# Mutating a minibinder against a LuxR-related regulator

The target is a LuxR C-terminal-related transcriptional regulator from Pseudoalteromonas fenneropenaei, possibly a single domain of it.

Target sequence: MKYRMVHRNVGNEEARMHSIRNRLSKRECDVFRFLLSGYSYQGIAERLFITKNTVKFHASNIYKKLNVLNRIELAAQYLPLINIDIQTIEESKVK

Starting binder: MTFEELLKLLKDKEAFEAYSNELYRRVYRYVRENMPGLTEEDMEEFERDLGEFLKTLLEEIEKEQ

Structure prediction before any mutation:
Amino acid sequence: MKYRMVHRNVGNEEARMHSIRNRLSKRECDVFRFLLSGYSYQGIAERLFITKNTVKFHASNIYKKLNVLNRIELAAQYLPLINIDIQTIEESKVK
Amino acid sequence: MTFEELLKLLKDKEAFEAYSNELYRRVYRYVRENMPGLTEEDMEEFERDLGEFLKTLLEEIEKEQ
């Protein structure tokens, strides 16, 4: 029921994803898709048959190209389930 | 919301705390519900990256004070 925000910015998200894929190398696109699917670096390494350090290297390049610090910031910007809007912050301040 | 808009919102200390708690909650829920084969080491790495992101946000906010 709450796997994504109801239809907010779906079209914009798809356009952003297309643009991002054009900016990444082939291997970076492979890693990027697993990052967005919530895999750990070790999990990605196992699926791509490369080392964890090699995954971290590709991930670092992705973060640089997309101007984000790390996978948490990437997720906060690109995964609707993790992206937090102003209303949610205001409601959460009571906690 | 853009990064710059986020920074403006988070200058309020209560907003920063609320954002941090909600981000932690969403990341934890997402990881638990969607990642097969998660290890304790994997969780430690996610928590480290979350902490680094929050630290960077705080540092950016402090530059404007």
């Amino acid at each position: 029921m709450k796997y994504r925000m109801v239809h907010r910015n779906v079209g914009n998200e798809e356009a952003r994803m297309h643009s991002i894929r054009n900016r990444l190398s082939k291997r970076e696109c492979d890693v990027f898709r697993f990052l967005l699917s919530g895999y750990s670096y070790q999990g990605i390494a196992e699926r791509l048959f490369i080392t964890k350090n090699t995954v971290k290297f590709h991930a670092s390049n992705i973060y640089k190209k997309l101007n984000v610090l790390n996978r948490i910031e990437l997720a906060a910007q690109y995964l609707p389930l993790i992206n937090i809007d102003i209303q949610t912050i205001e409601e959460s301040k009571v906690k | 919301m853009t990064f710059e808009e986020l920074l403006k919102l988070l200058k309020d200390k209560e907003a920063f705390e609320a954002y941090s708690n909600e981000l932690y909650r969403r990341v934890y829920r997402y990881v638990r519900e969607n990642m097969p084969g998660l290890t304790e080491e994997d969780m430690e790495e996610f928590e480290r990256d979350l902490g680094e992101f929050l630290k960077t946000l705080l540092e950016e906010i402090e530059k404007e004070q």

All structures and binding changes here are computed predictions rather than measurements.

## Round 1: Y30N and D42K

With Y30N and D42K, predicted affinity decreases sharply from the starting binder, our first reference. In the binder's second helix, Y30 hydrogen-bonds to the backbone of target L36 and rests against G38, L79 and I82. In the third helix, D42 hydrogen-bonds to target S40. Asparagine lacks the ring's reach and lysine reverses the charge, so either could be responsible. The variant has no reliable placement on the target.

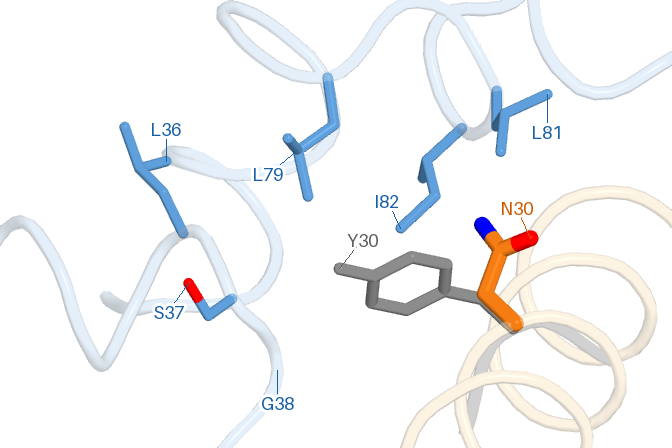
Y30N overlaid on the reference pose near target L36, G38, L79 and I82, with the old side chain gray, the new one orange and target residues blue. Here and below, any dashes link polar atoms that lie close in one sampled model; some don't hold up in repeat predictions, and the text doesn't count them.

## Round 2: V31Y

Predicted binding is improved by V31Y. The valine, in the second helix, makes no lasting contact, whereas tyrosine reaches target G38 and I82. Glycine leaves the backbone exposed, and a flat ring probably suits that surface and the greasy isoleucine nearby. Although the salt bridge from binder E41 to target K52 drops out, this variant becomes the reference.

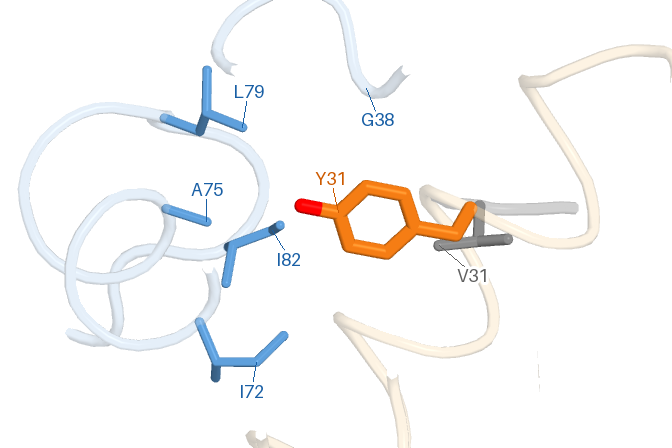
V31Y with target G38, I72, A75, L79 and I82.

## Round 3: M1P and L23F

The variant with M1P and L23F is expected to be a weaker binder. At the N-terminus, proline gives up methionine's contacts with target D85 and I86. In the second helix, position 23 trades target I84 for I72. The binder shifts, separating its L9 from target I86 and I89 and its D12 from target K93. This round cannot tell the two mutations apart.

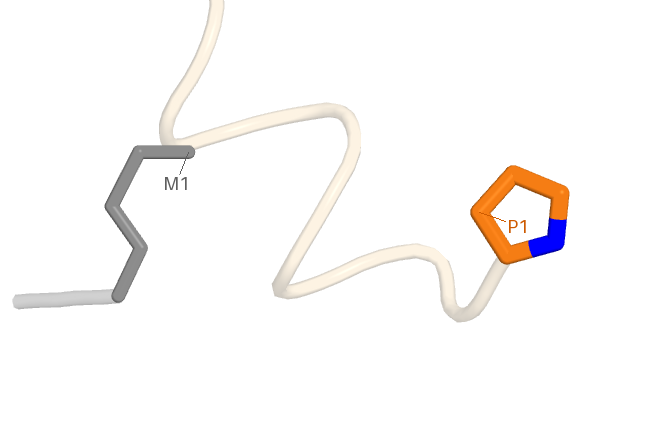
M1P, with the old binder overlaid on the new pose and no target residue near enough to draw.

## Round 4: L23Y and E41D

Combining L23Y and E41D makes the modelled interface deteriorate severely. Binder L23 lies against target I84, where tyrosine would bring extra bulk and a polar hydroxyl to a hydrophobic surface. Binder E41, in the third helix, only grazes target K52, and aspartate is shorter still. Crowding at 23 is plausible, but no dependable pose emerges to confirm it.

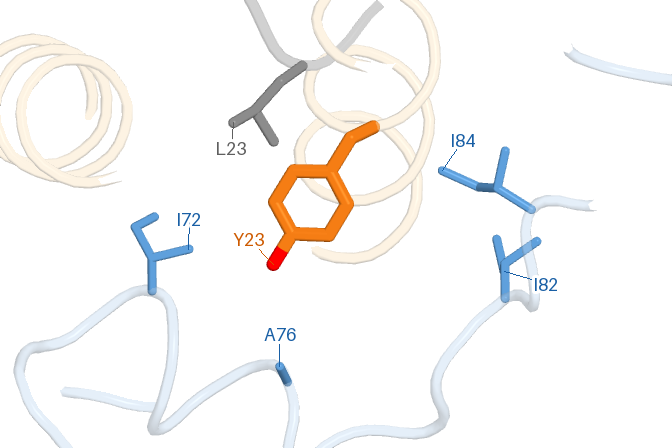
L23Y with target I72, A76, I82 and I84.

## Round 5: D42S

D42S alone is predicted to bind much worse. Aspartate hydrogen-bonds to target S40, while serine bonds to the G38 backbone and sits against Y39 and S40. The binder moves, and its V27 and A18 leave target I72 and S92. The carboxylate seems to help hold the helices in register, which a hydrogen bond to a different partner fails to do.

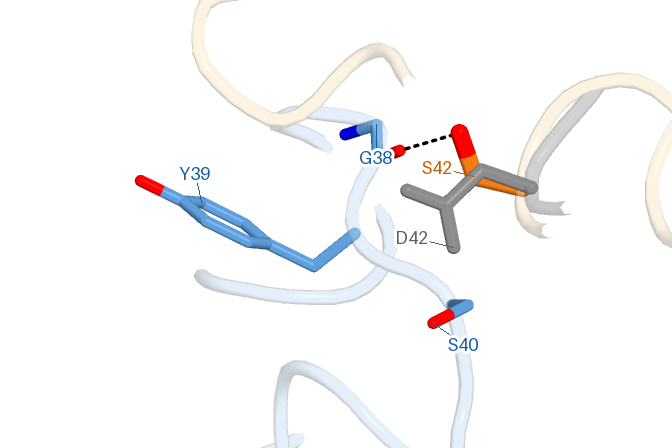
D42S near target G38, Y39 and S40, with the old binder overlaid on the new pose.

## Round 6: R26D and E41D

Predicted affinity decreases steeply with R26D and E41D. From the second helix, R26 lies along target I82 and I84 and hydrogen-bonds to the N83 backbone. Aspartate has neither the long aliphatic stem nor the donor groups for those jobs. That looks costlier than shortening binder E41 at the fringe of target K52, but the pose is uncertain and neither mutation is isolated.

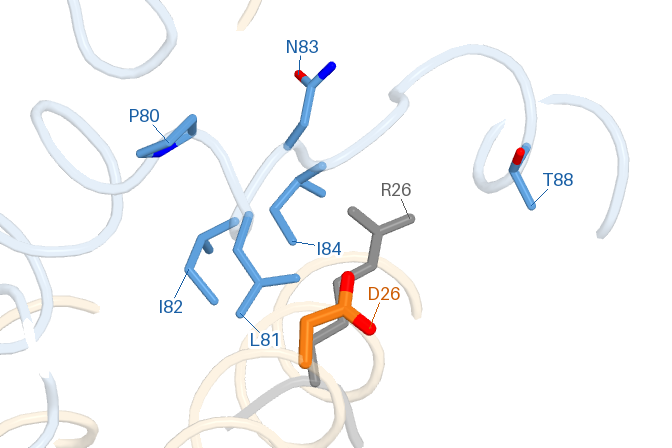
R26D beside the target stretch from P80 to I84, and T88.

## Round 7: N34R and L38M

The modelled interface improves with N34R and L38M, both in the loop between the second and third helices. N34 has no stable partner, and arginine just brushes target S37. L38 only skims target S40, whereas methionine settles against it. Longer, flexible side chains may help this loop reach the target, though the credit belongs to the pair. Both are kept in the new reference.

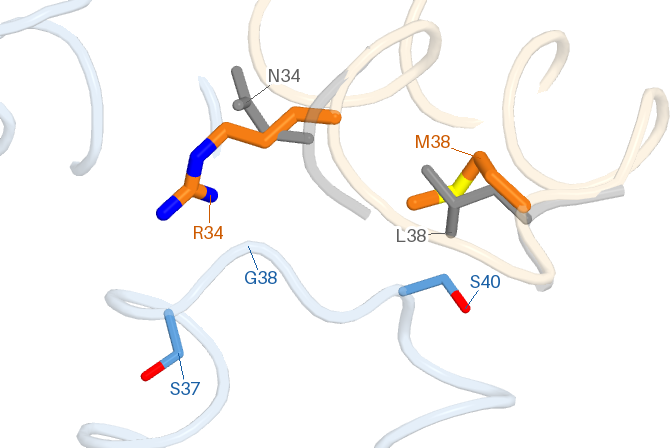
N34R and L38M with target S37, G38 and S40.

## Round 8: L23F and F53Y

Together, L23F and F53Y are expected to give a far weaker binder. F23 keeps target I84 and adds I72, A76 and I82. In the third helix, Y53 retains phenylalanine's contacts with target I72 and E73 and also reaches A76. However, binder V27, Y31 and M38 lose target I72, I82 and S40, respectively. The larger side chains may be displacing their neighbours' packing.

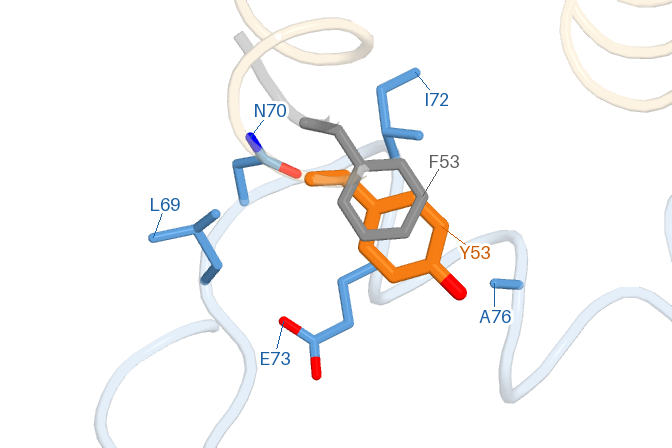
F53Y with target L69, N70, I72, E73 and A76.

## Round 9: M1P

With M1P alone, predicted binding is essentially unchanged, and the reference keeps methionine. Proline still meets target I86 and loses only D85, so the terminus appears tolerant. This points to L23F as the likelier problem in round 3, although the reference has changed since then.

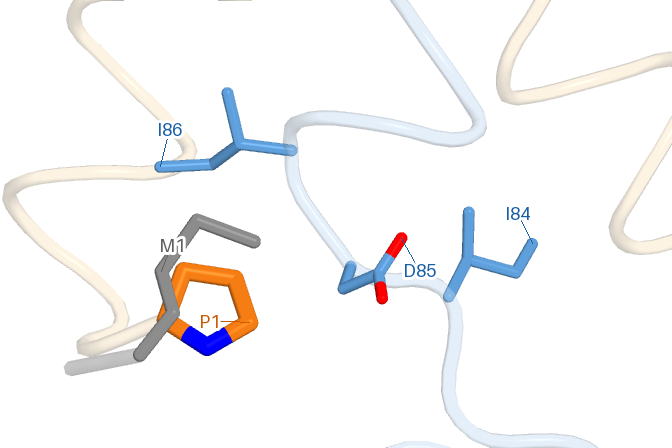
M1P with target I84, D85 and I86.

## Round 10: F46L

Predicted binding is reduced by F46L. In the third helix, phenylalanine spans target S40 and R71, while leucine touches only R71. No other contact changes, which suggests that being hydrophobic is not enough here and that the ring's breadth matters.

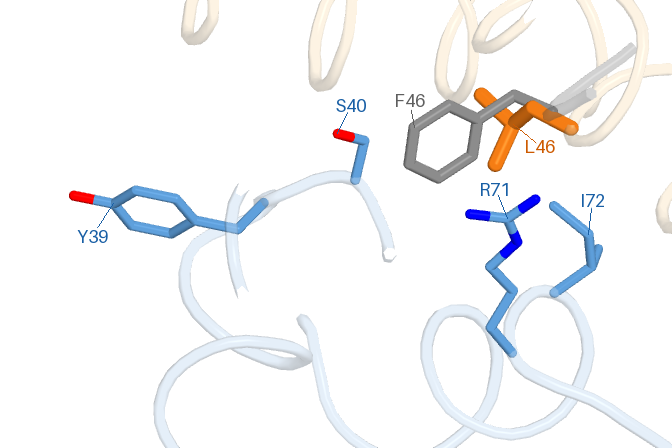
F46L with target Y39, S40, R71 and I72.

## Round 11: Y30L and F46L

Pairing Y30L with F46L gives a variant predicted to bind worse. L46 again misses target S40. L30 touches target G38 but surrenders tyrosine's hydrogen bond to the L36 backbone and its packing with L79, L81 and I82. Binder D42 also loses its bond to target S40. Because F46L is unfavorable by itself, the cost of Y30L remains unclear.

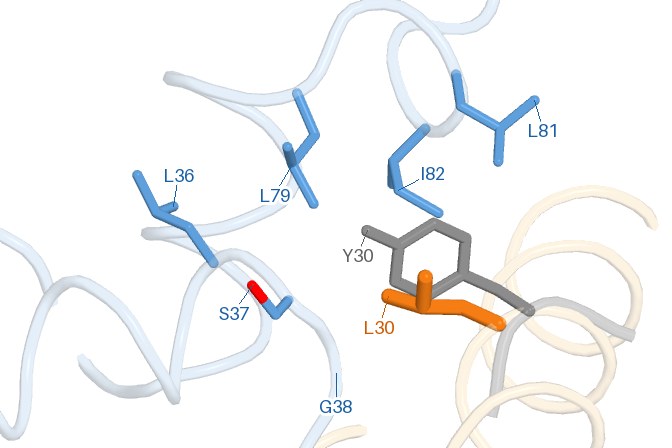
Y30L with target L36, S37, G38, L79, L81 and I82.

## Round 12: Y30L and M35E

The modelled interface deteriorates greatly under Y30L and M35E. L30 again exchanges tyrosine's contacts for target G38. In the binder's loop, M35 covers target G38 and Y39. Glutamate keeps Y39, hydrogen-bonds to S40 and forms a salt bridge with R47. These attractive polar contacts accompany losses elsewhere: binder D42 no longer bonds to target S40, and binder Y31 leaves target I82.

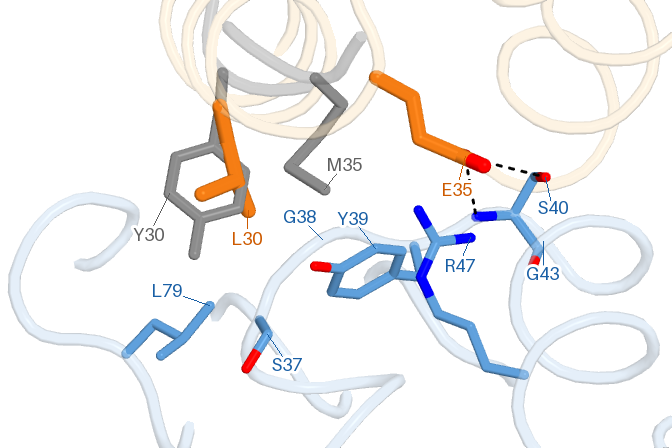
Y30L and M35E near target G38, Y39, S40, R47 and L79.

## Round 13: F46D

F46D brings a large decrease in predicted affinity. An acid might seem a natural partner for target R71, but binder D49 already forms that salt bridge, and the variant cannot be positioned with confidence. Aspartate probably forfeits the ring's packing across target S40 and R71 while putting a charge where it is costly to shed water.

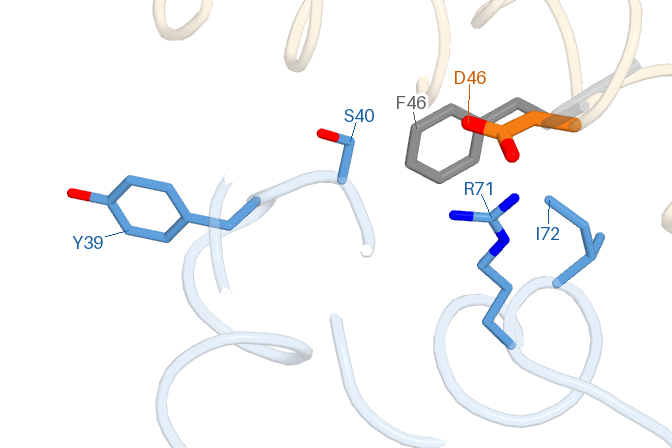
F46D overlaid on the reference pose, with target Y39, S40, R71 and I72.

## Round 14: R26N and D49Q

Predicted binding is heavily reduced by R26N and D49Q. Asparagine can donate hydrogen bonds but is probably too short to copy arginine's path along target I82, N83 and I84. In the third helix, D49 makes a backbone hydrogen bond with target N70 and a salt bridge with R71, which neutral glutamine cannot form. With no trustworthy pose, either change could explain the result.

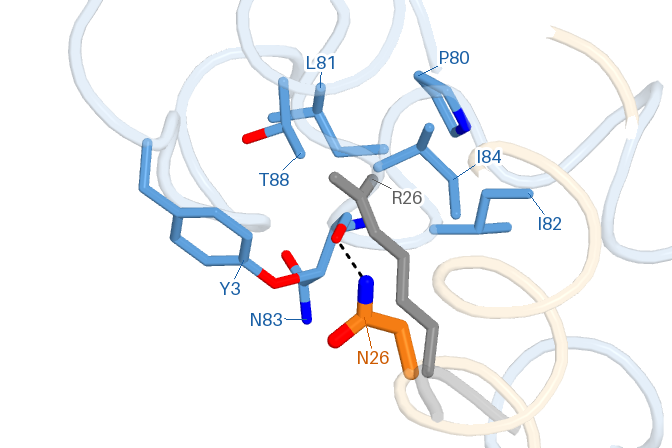
R26N with target Y3, P80 through I84, and T88.

## Round 15: D12Y and A15G

The D12Y and A15G variant is predicted to bind far worse. D12, in the loop after the first helix, pairs with target K93, and tyrosine removes its charge. A15 sits at the margin of target I89 and K93, and glycine there may loosen the second helix. Both explanations are tentative, since no convincing complex is predicted.

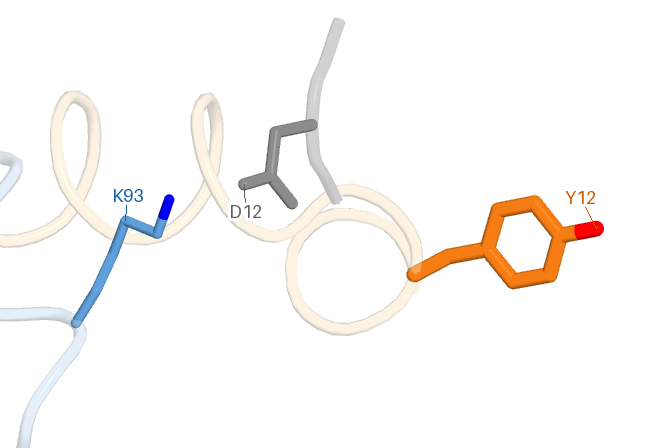
D12Y overlaid on the reference pose beside target K93.

## Round 16: A18I and F46Y

With A18I and F46Y, the design is expected to be a much weaker binder. In the second helix, A18 fits against target S92, whereas isoleucine only grazes I89 and K93. Y46 keeps target R71 but swaps S40 packing for hydrogen bonds to the G38 and Y39 backbone. The binder shifts, breaking the bridge from its D12 to target K93. Either the added bulk or the hydroxyl could drive that movement.

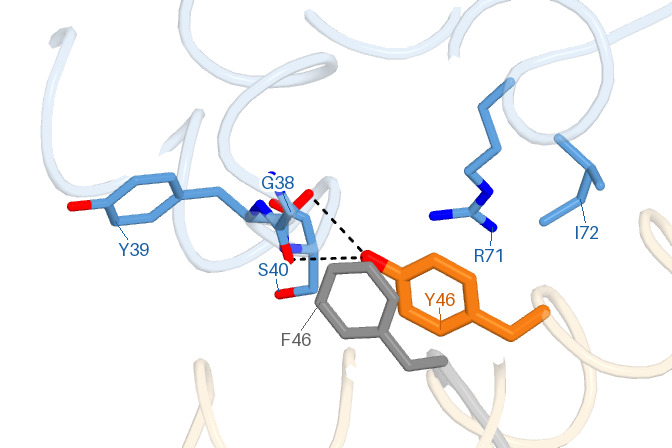
F46Y with target G38, Y39, S40, R71 and I72.

## Round 17: M35E

On its own, M35E makes the modelled interface deteriorate sharply. Glutamate abandons methionine's packing with target G38 and Y39 and hydrogen-bonds to the side chain and backbone of S40. Binder D42 loses its bond to that serine, turning to target K52, and binder Y31 leaves target I82. The two acids appear to compete for S40, and this mutation could account for round 12 without Y30L.

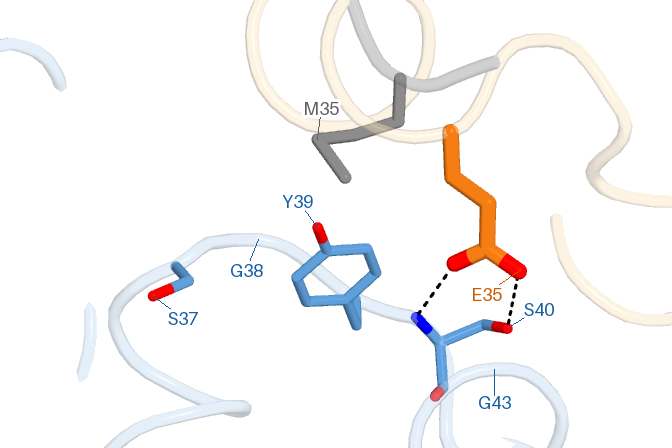
M35E with target S37 through S40, and G43.

## What the predictions favor

The best design is the round 7 reference, which carries V31Y, N34R and L38M. It has a confidently modelled interface and is predicted to bind far better than the starting binder.

Final binder: MTFEELLKLLKDKEAFEAYSNELYRRVYRYYRERMPGMTEEDMEEFERDLGEFLKTLLEEIEKEQ

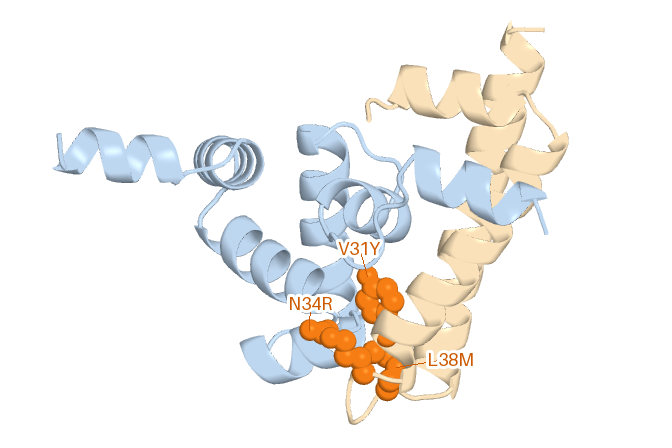
The final complex, with the target pale blue, the binder pale orange and side chains that differ from the start as orange spheres.

Around target G38 to S40, the predictions favor broad or flexible nonpolar surfaces with one well-placed acid. Single mutations give the clearest support: tyrosine at binder position 31 to reach target G38 and I82, methionine at 35 to cover G38 and Y39, phenylalanine at 46 to span S40 and R71, and aspartate at 42 to bond with S40. Binder R34 and M38 are favored as a pair.

Other preferences rest on combined mutations and are less certain. The target's hydrophobic surface from I72 to I84 appears to suit binder L23 and F53, along with Y30 and R26, which both pack and hydrogen-bond to the target backbone. Binder D12 and D49 complement target K93 and R71, and alanine at binder positions 15 and 18 is the safer choice. Position 1 tolerates proline.

The predictions argue against an aromatic ring at binder position 23, an acid at 35, and smaller side chains at 42 or 46. Above all, they disfavor new contacts that come at the expense of the packing and hydrogen bonds already in place.